The target is a DUF1540 domain-containing protein from Bacteria, and the sequence modelled may be only one domain of it. The binder is a nanobody of 124 residues. Both chains are numbered sequentially from their first residue, so the positions do not follow an antibody numbering scheme.

Target sequence: MQMSKVSKCDVTGCAYNTDNQCHAYAITIGNSGTPKCDTLCMASGKTDDTNSTAGVGACKTTSCKANKGFECTAPEITVGFQGNEADCLSFTPR

Starting nanobody: QVQLQESGGGLVQAGGSLKLSCTASGLTSSIAAMGWFRQIARKKREFVASIMSSSGSTNYLDSVKGRFIISRDDAKNTLYLQMNSLKPEDTAVYYCAALVANYDKKYNTGELYWGQGTQVTVSS

The two are predicted to dock like this:
Amino acid sequence: MQMSKVSKCDVTGCAYNTDNQCHAYAITIGNSGTPKCDTLCMASGKTDDTNSTAGVGACKTTSCKANKGFECTAPEITVGFQGNEADCLSFTPR
Amino acid sequence: QVQLQESGGGLVQAGGSLKLSCTASGLTSSIAAMGWFRQIARKKREFVASIMSSSGSTNYLDSVKGRFIISRDDAKNTLYLQMNSLKPEDTAVYYCAALVANYDKKYNTGELYWGQGTQVTVSS
């Protein structure tokens, strides 16, 4: 079984973002009713390890069709801003 | 675009307090997070504290926890850093930063914007 992958992130100010790729080991998506990236990190530098891309470690957004038991079942997702919140842009309402 | 202006820096004795301000102007509705960074002479700029716009969640550099308090006045678009129990090691140029959606690039991109910095000097 493999984690869903973050295929692209447009939040270039995040410490885990190099070249629109998320290099965190895993991210957490959403609490309550919004699919926000809870892993967003402001820092002056970038993470050193760019050999791998993040998986979706947890998704709390139960209103998403792809959410099964707080896990994402989509093969991949993208992250970017909606308004002033960094969100999973692959969110699909039930 | 977002413009950031810091103020409140200066000279203070060890054990003293100082409050920094950062006023944001321009397209401030696009700000997702704000924070303070500092640059000690001949070192890389380091994270000090941040606050998320939507949740108000804060995060701090371990060495400043319990001494520094980040806060924001949304009505004034102003970020604050209350610095207490100052040590000579806190001497640095302090920078305000904002994580901002970049509408010029489309596709909901987010970039980090910086102020010009304010000097804080803590004498022993």
């Amino acid at each position: 079984m493999q984690m869903s992958k973050v295929s692209k992130c447009d939040v270039t100010g995040c410490a885990y973002n190099t070249d629109n790729q998320c290099h965190a080991y895993a991210i957490t998506i959403g609490n309550s009713g919004t699919p926000k990236c809870d892993t967003l990190c402001m820092a002056s530098g970038k993470t050193d390890d760019t050999n791998s891309t993040a998986g979706v470690g947890a998704c709390k957004t139960t209103s998403c069709k792809a959410n099964k038991g707080f896990e994402c079942t989509a093969p991949e997702i993208t992250v970017g801003f909606q308004g002033n919140e960094a969100d999973c842009l692959s969110f699909t309402p039930r | 675009q977002v413009q950031l202006q810091e103020s409140g820096g200066g000279l203070v004795q060890a054990g003293g307090s100082l409050k920094l301000s950062c006023t944001a102007s321009g397209l401030t509705s696009s700000i997702a997070a704000m924070g303070w960074f500092r640059q000690i002479a001949r070192k890389k700029r380091e994270f000090v504290a941040s606050i998320m716009s939507s949740s108000g969640s804060t995060n701090y550099l371990d060495s400043v926890k319990g001494r520094f308090i980040i806060s924001r006045d949304d009505a004034k678009n102003t970020l604050y850093l209350q610095m207490n129990s100052l040590k000579p090691e806190d001497t640095a140029v302090y920078y305000c930063a904002a994580l901002v959606a970049n509408y010029d690039k489309k596709y909901n991109t987010g970039e980090l914007y910086w102020g010009q910095g304010t000097q804080v000097t803590v004498s022993s």

Every structure and every change in binding described here is computed by a model that judges predicted interfaces; none is measured.

In the starting pose, the third CDR loop supplies most of the contact. Leu99 packs against target residues Val11, Gly13, Leu40 and Phe81, and Ala101 also lies on Phe81. Asn108 hydrogen-bonds to the backbone of Phe81 through both its own backbone and its side chain. Thr109 packs on Asp10, and the backbone of Gly110 bonds with Asp10, Thr12 and Gly13. In the first CDR loop, Ala32 packs on Phe81 and Asn84, while the backbone of Ile31 bonds to Asn84. Framework residues Phe37, Arg45 and Trp114 cover the target's Met42–Ser44 stretch. The starting design is the first reference, and each design below is compared with the reference of the moment.

### Design 1: Ile31→Thr, Ala33→Lys, Gly110→Glu

Relative to the reference, binding is predicted to deteriorate with Ile31→Thr, Ala33→Lys and Gly110→Glu. In the reference, the backbones of Ile31 and Gly110 both bond to the target, and Ala33 grazes Met42. The model finds no pose for the variant that it trusts, so the new contacts cannot be read. One plausible contributor is charge: glutamate at 110 would bring a second acid close to the target's Asp10. The reference is unchanged.

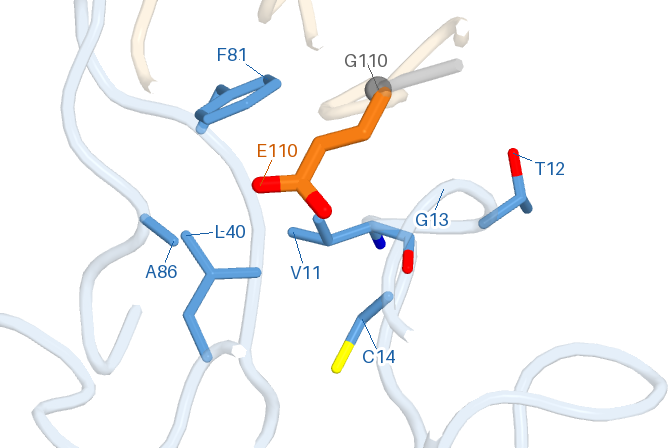
Gly110→Glu laid onto the earlier design's pose, near target residues Val11, Thr12, Gly13 and Phe81, with the old side chain gray, the new one orange and the target blue. Each close-up shows one of several predicted models, with close polar atoms joined by dashes; only those that persist from model to model count as bonds in the text.

### Design 2: Ala32→Val, Ala33→Pro, Met34→Pro

On this prediction, Ala32→Val, Ala33→Pro and Met34→Pro together would make binding weaker. Ala32 packs on Phe81 and Asn84, and its two neighbours lightly touch Met42. No reliable pose emerges for the variant. Proline restricts the backbone, so two in a row may disturb the loop that presents residue 32, although the larger valine could also contribute. The starting design remains the reference.

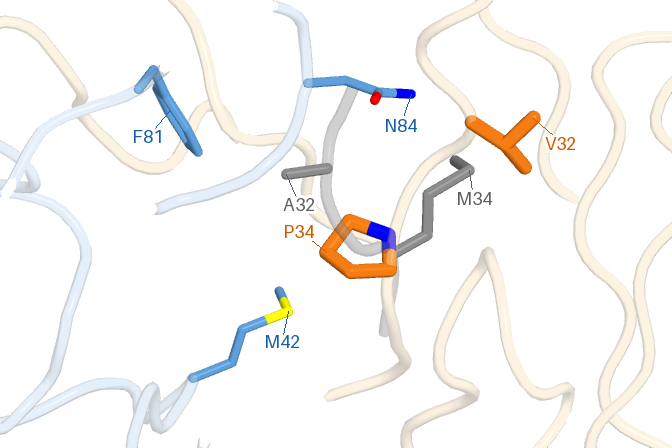
Ala32→Val and Met34→Pro laid onto the earlier design's pose, near target residues Met42, Phe81 and Asn84.

### Design 3: Asp104→Asn, Thr109→Asp, Leu112→Gln

If Asp104→Asn, Thr109→Asp and Leu112→Gln are introduced into the binder, binding to the target is predicted to weaken. Asp104 has no lasting contact to lose. Thr109 packs on the target's Asp10, and Leu112 lies at the edge of Gly13, Met42 and Ala43. The predicted placement of the variant is too uncertain to interpret. Aspartate at 109 would probably face repulsion from Asp10, but the three substitutions are not separated. The reference stays as it was.

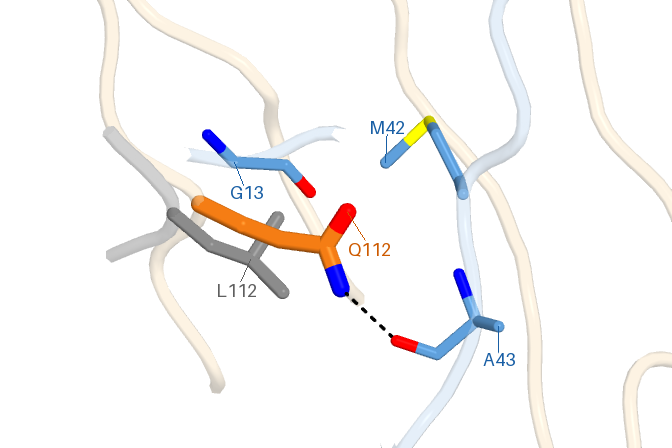
Leu112→Gln beside target residues Gly13, Met42 and Ala43.

### Design 4: Ile31→Val, Gly110→Ala

The binder bearing Ile31→Val and Gly110→Ala is predicted to engage the target less tightly than the reference does. Both substitutions are conservative: valine is slightly smaller than isoleucine, and alanine adds one methyl group to glycine. Both positions reach the target through their backbones, at Asn84 and at Asp10, Thr12 and Gly13. The model offers no dependable pose, and the contacts do not explain why such mild changes should cost binding. The starting design is kept.

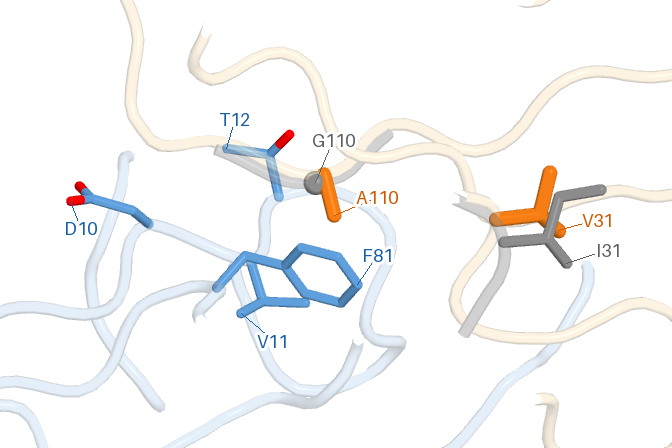
Gly110→Ala and Ile31→Val near target residues Asp10, Val11, Thr12 and Phe81.

### Design 5: Leu99→Ile, Gly110→Ala

In this model, Leu99→Ile with Gly110→Ala appears to leave the binder better at binding the target. Leu99 had packed on Val11, Gly13, Leu40 and Phe81; Ile99 packs on Gly13 and Met42 instead. Ala110 keeps all the backbone hydrogen bonds of Gly110 and adds packing on Phe81. Elsewhere, Ser30 gains a hydrogen bond to Asn84, and Asn108 now also packs on Gly80 and Leu89. The small nonpolar methyl group at 110 probably suits the aromatic Phe81, though the share owed to each substitution is unknown. Both are carried forward, and this design becomes the reference.

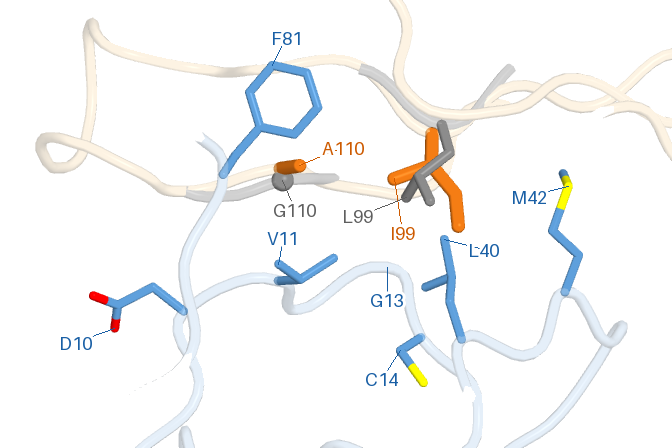
Gly110→Ala and Leu99→Ile near target residues Asp10, Gly13, Met42 and Phe81.

### Design 6: Ser29→Phe, Ile31→Val, Val100→Ala

Relative to the reference, binding is predicted to improve by a wide margin with Ser29→Phe, Ile31→Val and Val100→Ala. The contacts do not show why. Neither residue 29 nor residue 100 holds a steady target contact before or after the change, and residue 31 only grazes Phe81 and Asn84 in both versions. The one loss recorded is the packing of Arg45 on Ser44. The benefit may lie within the binder itself, but that is a guess. All three substitutions join Ile99 and Ala110 in the new reference.

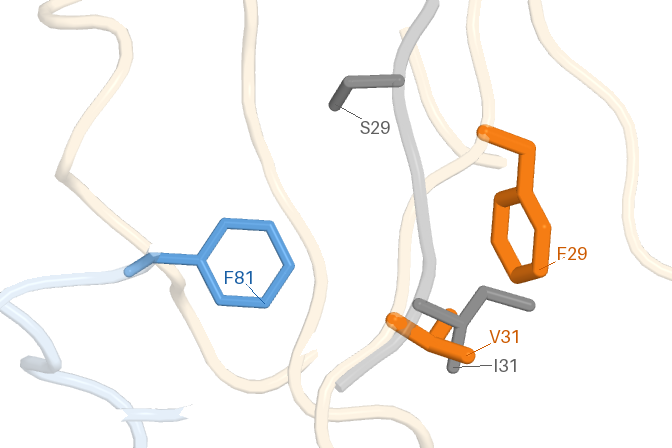
Ile31→Val and Ser29→Phe near target residue Phe81.

### Design 7: Ala32→Ser, Ala97→Leu

On this prediction, Ala32→Ser and Ala97→Leu would make binding much weaker. In the reference, Ala32 packs on Phe81 and Ala97 lightly touches Met42. The variant has no pose clear enough to show what replaces these contacts. Serine puts a polar group against an aromatic ring, and leucine adds bulk near Met42; either could contribute. The reference is retained.

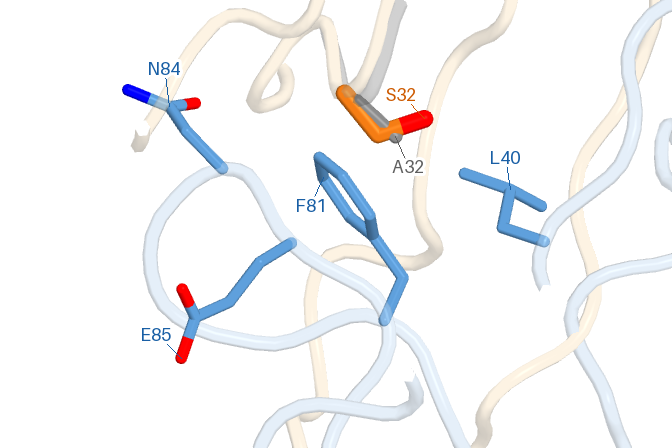
Ala32→Ser laid onto the earlier design's pose, near target residues Leu40, Phe81, Asn84 and Glu85.

### Design 8: Ala32→Leu, Asn108→Val, Ala110→Phe

If Ala32→Leu, Asn108→Val and Ala110→Phe are introduced, binding to the target is predicted to weaken greatly. Leu32 leaves Phe81 for Val11 and Glu85. Phe110 keeps the backbone bonds of Ala110 and its packing on Phe81, and adds Val11. Met52 gains packing on Leu40, while Ala101 loses its packing on Phe81. The heaviest loss is at 108, where both hydrogen bonds to Phe81 and the packing on Gly80 and Leu89 disappear, leaving a slight touch on Asp10. Valine's side chain cannot hydrogen-bond, which probably matters here, and the added hydrophobic contact does not compensate. The reference stands.

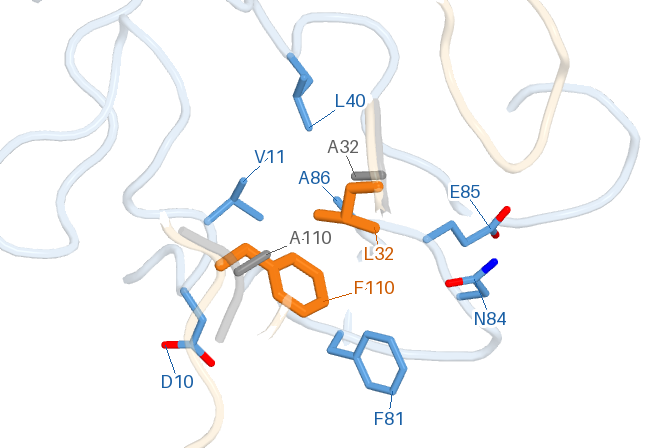
Ala110→Phe and Ala32→Leu near target residues Val11, Leu40, Phe81 and Glu85.

### Design 9: Ser30→Ala, Val31→Thr, Asn108→His

The binder bearing Ser30→Ala, Val31→Thr and Asn108→His is predicted to engage the target far less tightly than the reference does. Ser30 packs on Phe81, Val31 skims Phe81 and Asn84, and Asn108 makes its paired hydrogen bonds to the backbone of Phe81. The variant's pose cannot be relied on. Histidine can hydrogen-bond, but it is larger than asparagine and may not fit the same place. The three effects cannot be told apart, and the reference does not change.

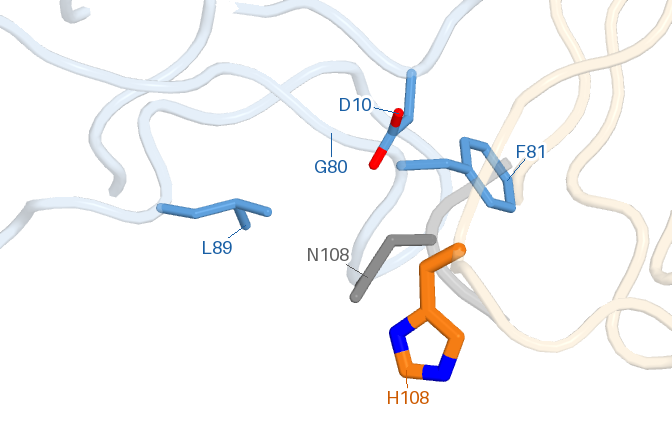
Asn108→His laid onto the earlier design's pose, near target residues Asp10, Gly80, Phe81 and Leu89.

### Design 10: Val31→Arg, Ala98→Val

In this model, Val31→Arg and Ala98→Val appear to leave the binder much worse at binding the target. Both original residues make only marginal contact, Val31 with Phe81 and Asn84, and Ala98 with Met42. No convincing pose is available for comparison. Arginine replaces a compact nonpolar side chain with a long charged one, a likely source of trouble, though valine at 98 is not cleared. The reference is kept.

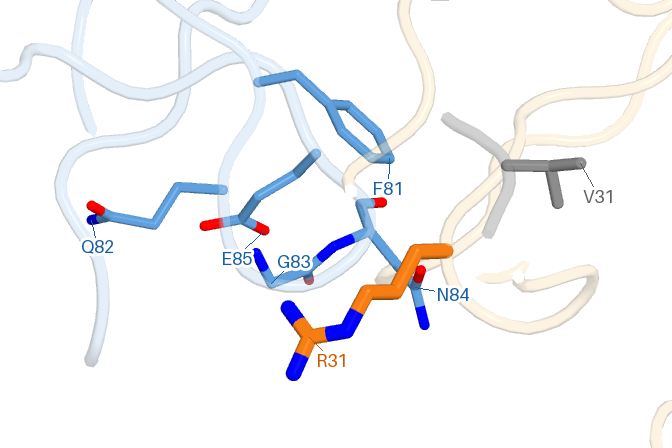
Val31→Arg laid onto the earlier design's pose, near target residues Phe81, Asn84 and Glu85.

### Design 11: Ala33→Val, Ala98→Lys

Relative to the reference, binding is predicted to deteriorate sharply with Ala33→Val and Ala98→Lys. Ala33 lightly touches Leu40 and Met42, and Ala98 touches Met42. The model cannot place the variant with confidence. Lysine would bring a positive charge towards nonpolar Met42, which is probably unfavourable, while valine adds bulk beside it. The reference remains in place.

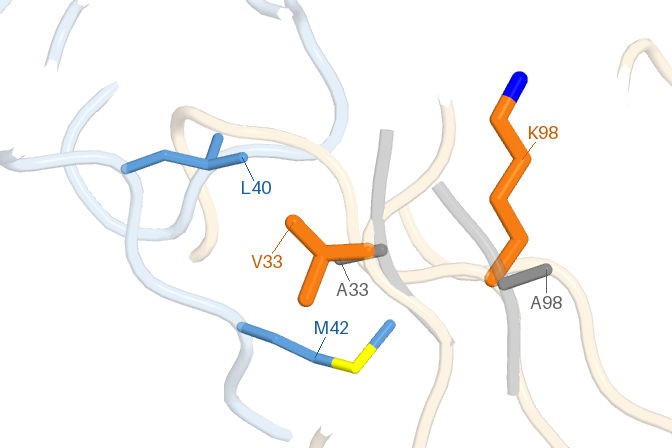
Ala33→Val and Ala98→Lys laid onto the earlier design's pose, near target residues Leu40 and Met42.

### Design 12: Gly35→Thr, Ala101→Thr

On this prediction, Gly35→Thr and Ala101→Thr would make binding far weaker. Gly35 just reaches Met42, whereas Ala101 packs on Phe81. The variant yields no trustworthy arrangement. Threonine is larger and more polar than either residue it replaces, so it may fit poorly at one or both sites. The reference is not replaced.

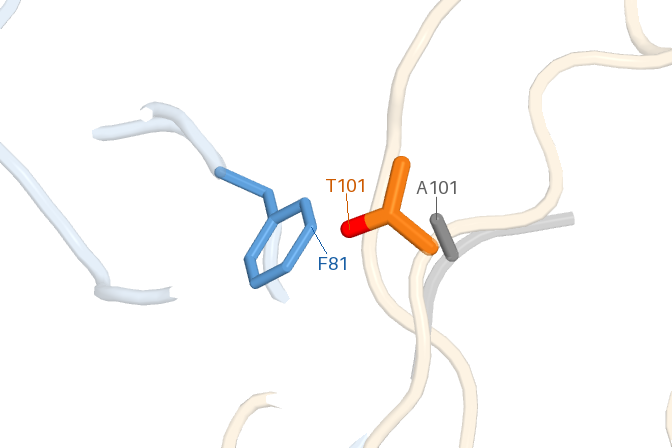
Ala101→Thr laid onto the earlier design's pose, near target residue Phe81.

### Design 13: Ala32→Lys, Ser54→Asn

If Ala32→Lys and Ser54→Asn are introduced into the binder, binding to the target is predicted to weaken severely. Ala32 packs on Phe81; Ser54, in the second CDR loop, hydrogen-bonds to Glu85 and packs on it. The variant's contacts cannot be resolved. A charged lysine is a doubtful replacement for a small nonpolar residue against Phe81. Asparagine could still hydrogen-bond, so its part in the loss is unclear. The reference is unaltered.

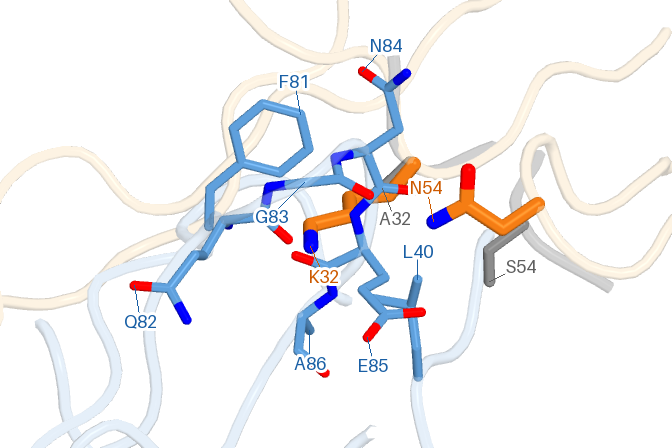
Ala32→Lys and Ser54→Asn laid onto the earlier design's pose, near target residues Phe81, Asn84 and Glu85.

### Design 14: Met52→Val, Ser53→Asn, Ser55→Ile

The binder bearing Met52→Val, Ser53→Asn and Ser55→Ile is predicted to engage the target less tightly than the reference does. Here the pose can be read. Met52 exchanges a light touch on Leu40 for one on Lys36, while residues 53 and 55 lose their slight contacts with Asn84 and Lys36. More notably, the unchanged Ser54 loses both its hydrogen bond to Glu85 and its packing there. The substitutions around Ser54 probably shift it away from its partner. The reference carries on.

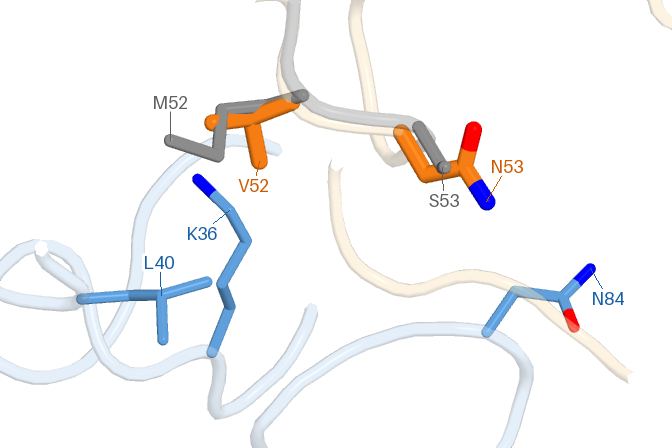
Met52→Val and Ser53→Asn near target residues Lys36, Leu40 and Asn84.

### Design 15: Ile99→Leu, Leu112→Gln

In this model, Ile99→Leu and Leu112→Gln appear to leave the binder much worse at binding the target. Leu99 stays on Gly13 but exchanges Met42 for Leu40. Gln112 packs on Met42, and its side chain hydrogen-bonds to the backbone of Ala43. Against these gains, Ser54 loses its packing on Glu85, and Ala110 loses its backbone bond with Asp10. Those losses may outweigh the new bond, but they hardly account for so large a drop. Ile99 and Leu112 stay in the reference.

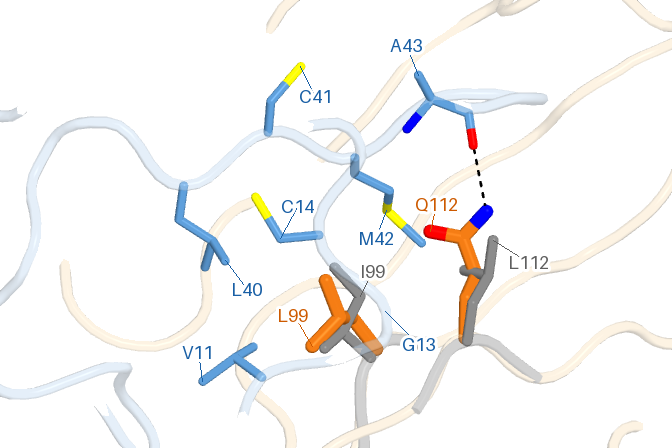
Ile99→Leu and Leu112→Gln near target residues Gly13, Leu40, Met42 and Ala43.

### Design 16: Ser53→Phe, Ile99→Phe

Relative to the reference, binding is predicted to deteriorate markedly with Ser53→Phe and Ile99→Phe. Phe99 spreads over Val11, Gly13, Cys14, Leu40 and Met42, and Leu112 gains packing on Met42. Phe53, however, holds no steady contact, Ser54 loses all its contact with Glu85, and Ala110 loses its backbone bond with Asp10. The large aromatic side chains may gain surface at the expense of these polar contacts. The reference is preserved.

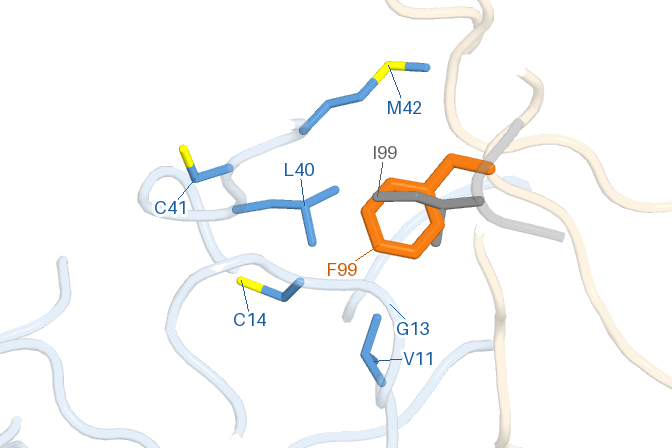
Ile99→Phe near target residues Val11, Gly13, Leu40 and Met42.

### Design 17: Val31→Ser, Ala32→Asn, Met34→Val

On this prediction, Val31→Ser, Ala32→Asn and Met34→Val would make binding much weaker. Ala32 packs on Phe81, with Val31 lightly touching Phe81 and Asn84 and Met34 lightly touching Met42. The model gives no firm pose for the variant. Serine and asparagine make the stretch facing Phe81 more polar, a likely but unproven cause. The reference holds.

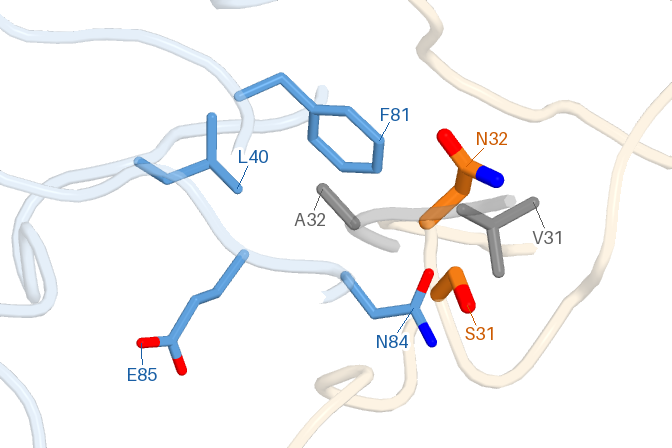
Ala32→Asn and Val31→Ser laid onto the earlier design's pose, near target residues Phe81, Asn84 and Glu85.

### Design 18: Ser30→Ile, Ser54→Glu

If Ser30→Ile and Ser54→Glu are introduced, binding to the target is predicted to weaken greatly. Several contacts are added: Ile30 packs on Asn84 as well as Phe81, Glu54 packs on Lys36 and Glu85, and Arg45 packs on Ser44. Yet Glu54 also loses the hydrogen bond that Ser54 makes to Glu85 and sets one negative charge beside another. That repulsion is a probable contributor, though Ile30 is not excluded. The reference is again retained.

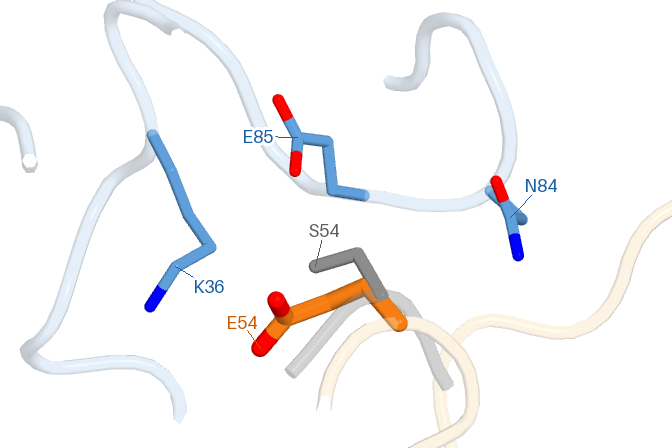
Ser54→Glu near target residues Lys36, Asn84 and Glu85.

### Final design and what the target favors

The overall best is design 6, predicted to bind far better than the starting nanobody. It carries Ser29→Phe, Ile31→Val, Leu99→Ile, Val100→Ala and Gly110→Ala.

Final nanobody: QVQLQESGGGLVQAGGSLKLSCTASGLTFSVAAMGWFRQIARKKREFVASIMSSSGSTNYLDSVKGRFIISRDDAKNTLYLQMNSLKPEDTAVYYCAAIAANYDKKYNTAELYWGQGTQVTVSS

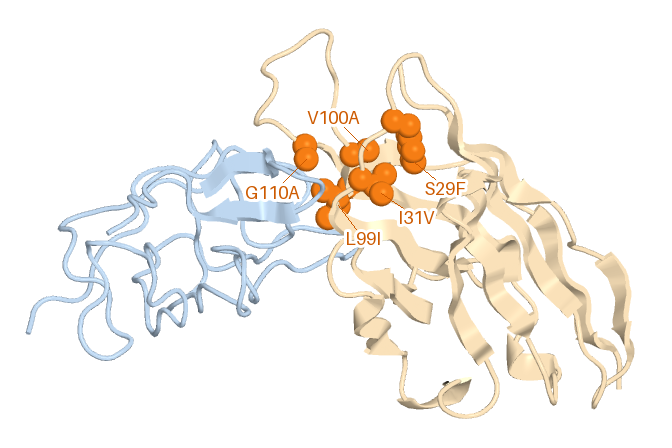
The whole final complex, with the target pale blue, the binder pale orange and the side chains that differ from the start shown as orange spheres.

The predictions favor a binder built around the target's Phe81. Small nonpolar residues suit this area: Ala32, Ala101 and Ala110 all pack on it. Every replacement tried at 32, whether larger, polar or charged, accompanies a loss, though always alongside other substitutions. Asn108 is best left alone, since it holds the backbone of Phe81 through both its own backbone and its side chain; valine and histidine there each coincide with a large predicted loss.

At 110, the backbone bonds to Asp10, Thr12 and Gly13 call for a small residue. Alanine appears in one weaker design and in the improved ones, so its value seems to depend on its companions. Isoleucine at 99 fits Gly13 and Met42, while leucine and phenylalanine fare worse in the later background. Leucine is favored at 112, and small residues at 33, 35, 97 and 98, where contact with the target is slight.

Ser54 suits Glu85 as a small, uncharged hydrogen-bonding partner, and an acid there is a poor prospect. Near Asp10, added negative charge is also best avoided, whereas Lys106 forms a salt bridge with it in the final pose, despite lying close to the target's Lys8. Finally, extra contacts alone are a weak guide: several designs gain them and are still predicted to bind worse, while the largest improvement comes with almost no change at the interface. Since every design combines substitutions, the effect assigned to any single residue remains tentative.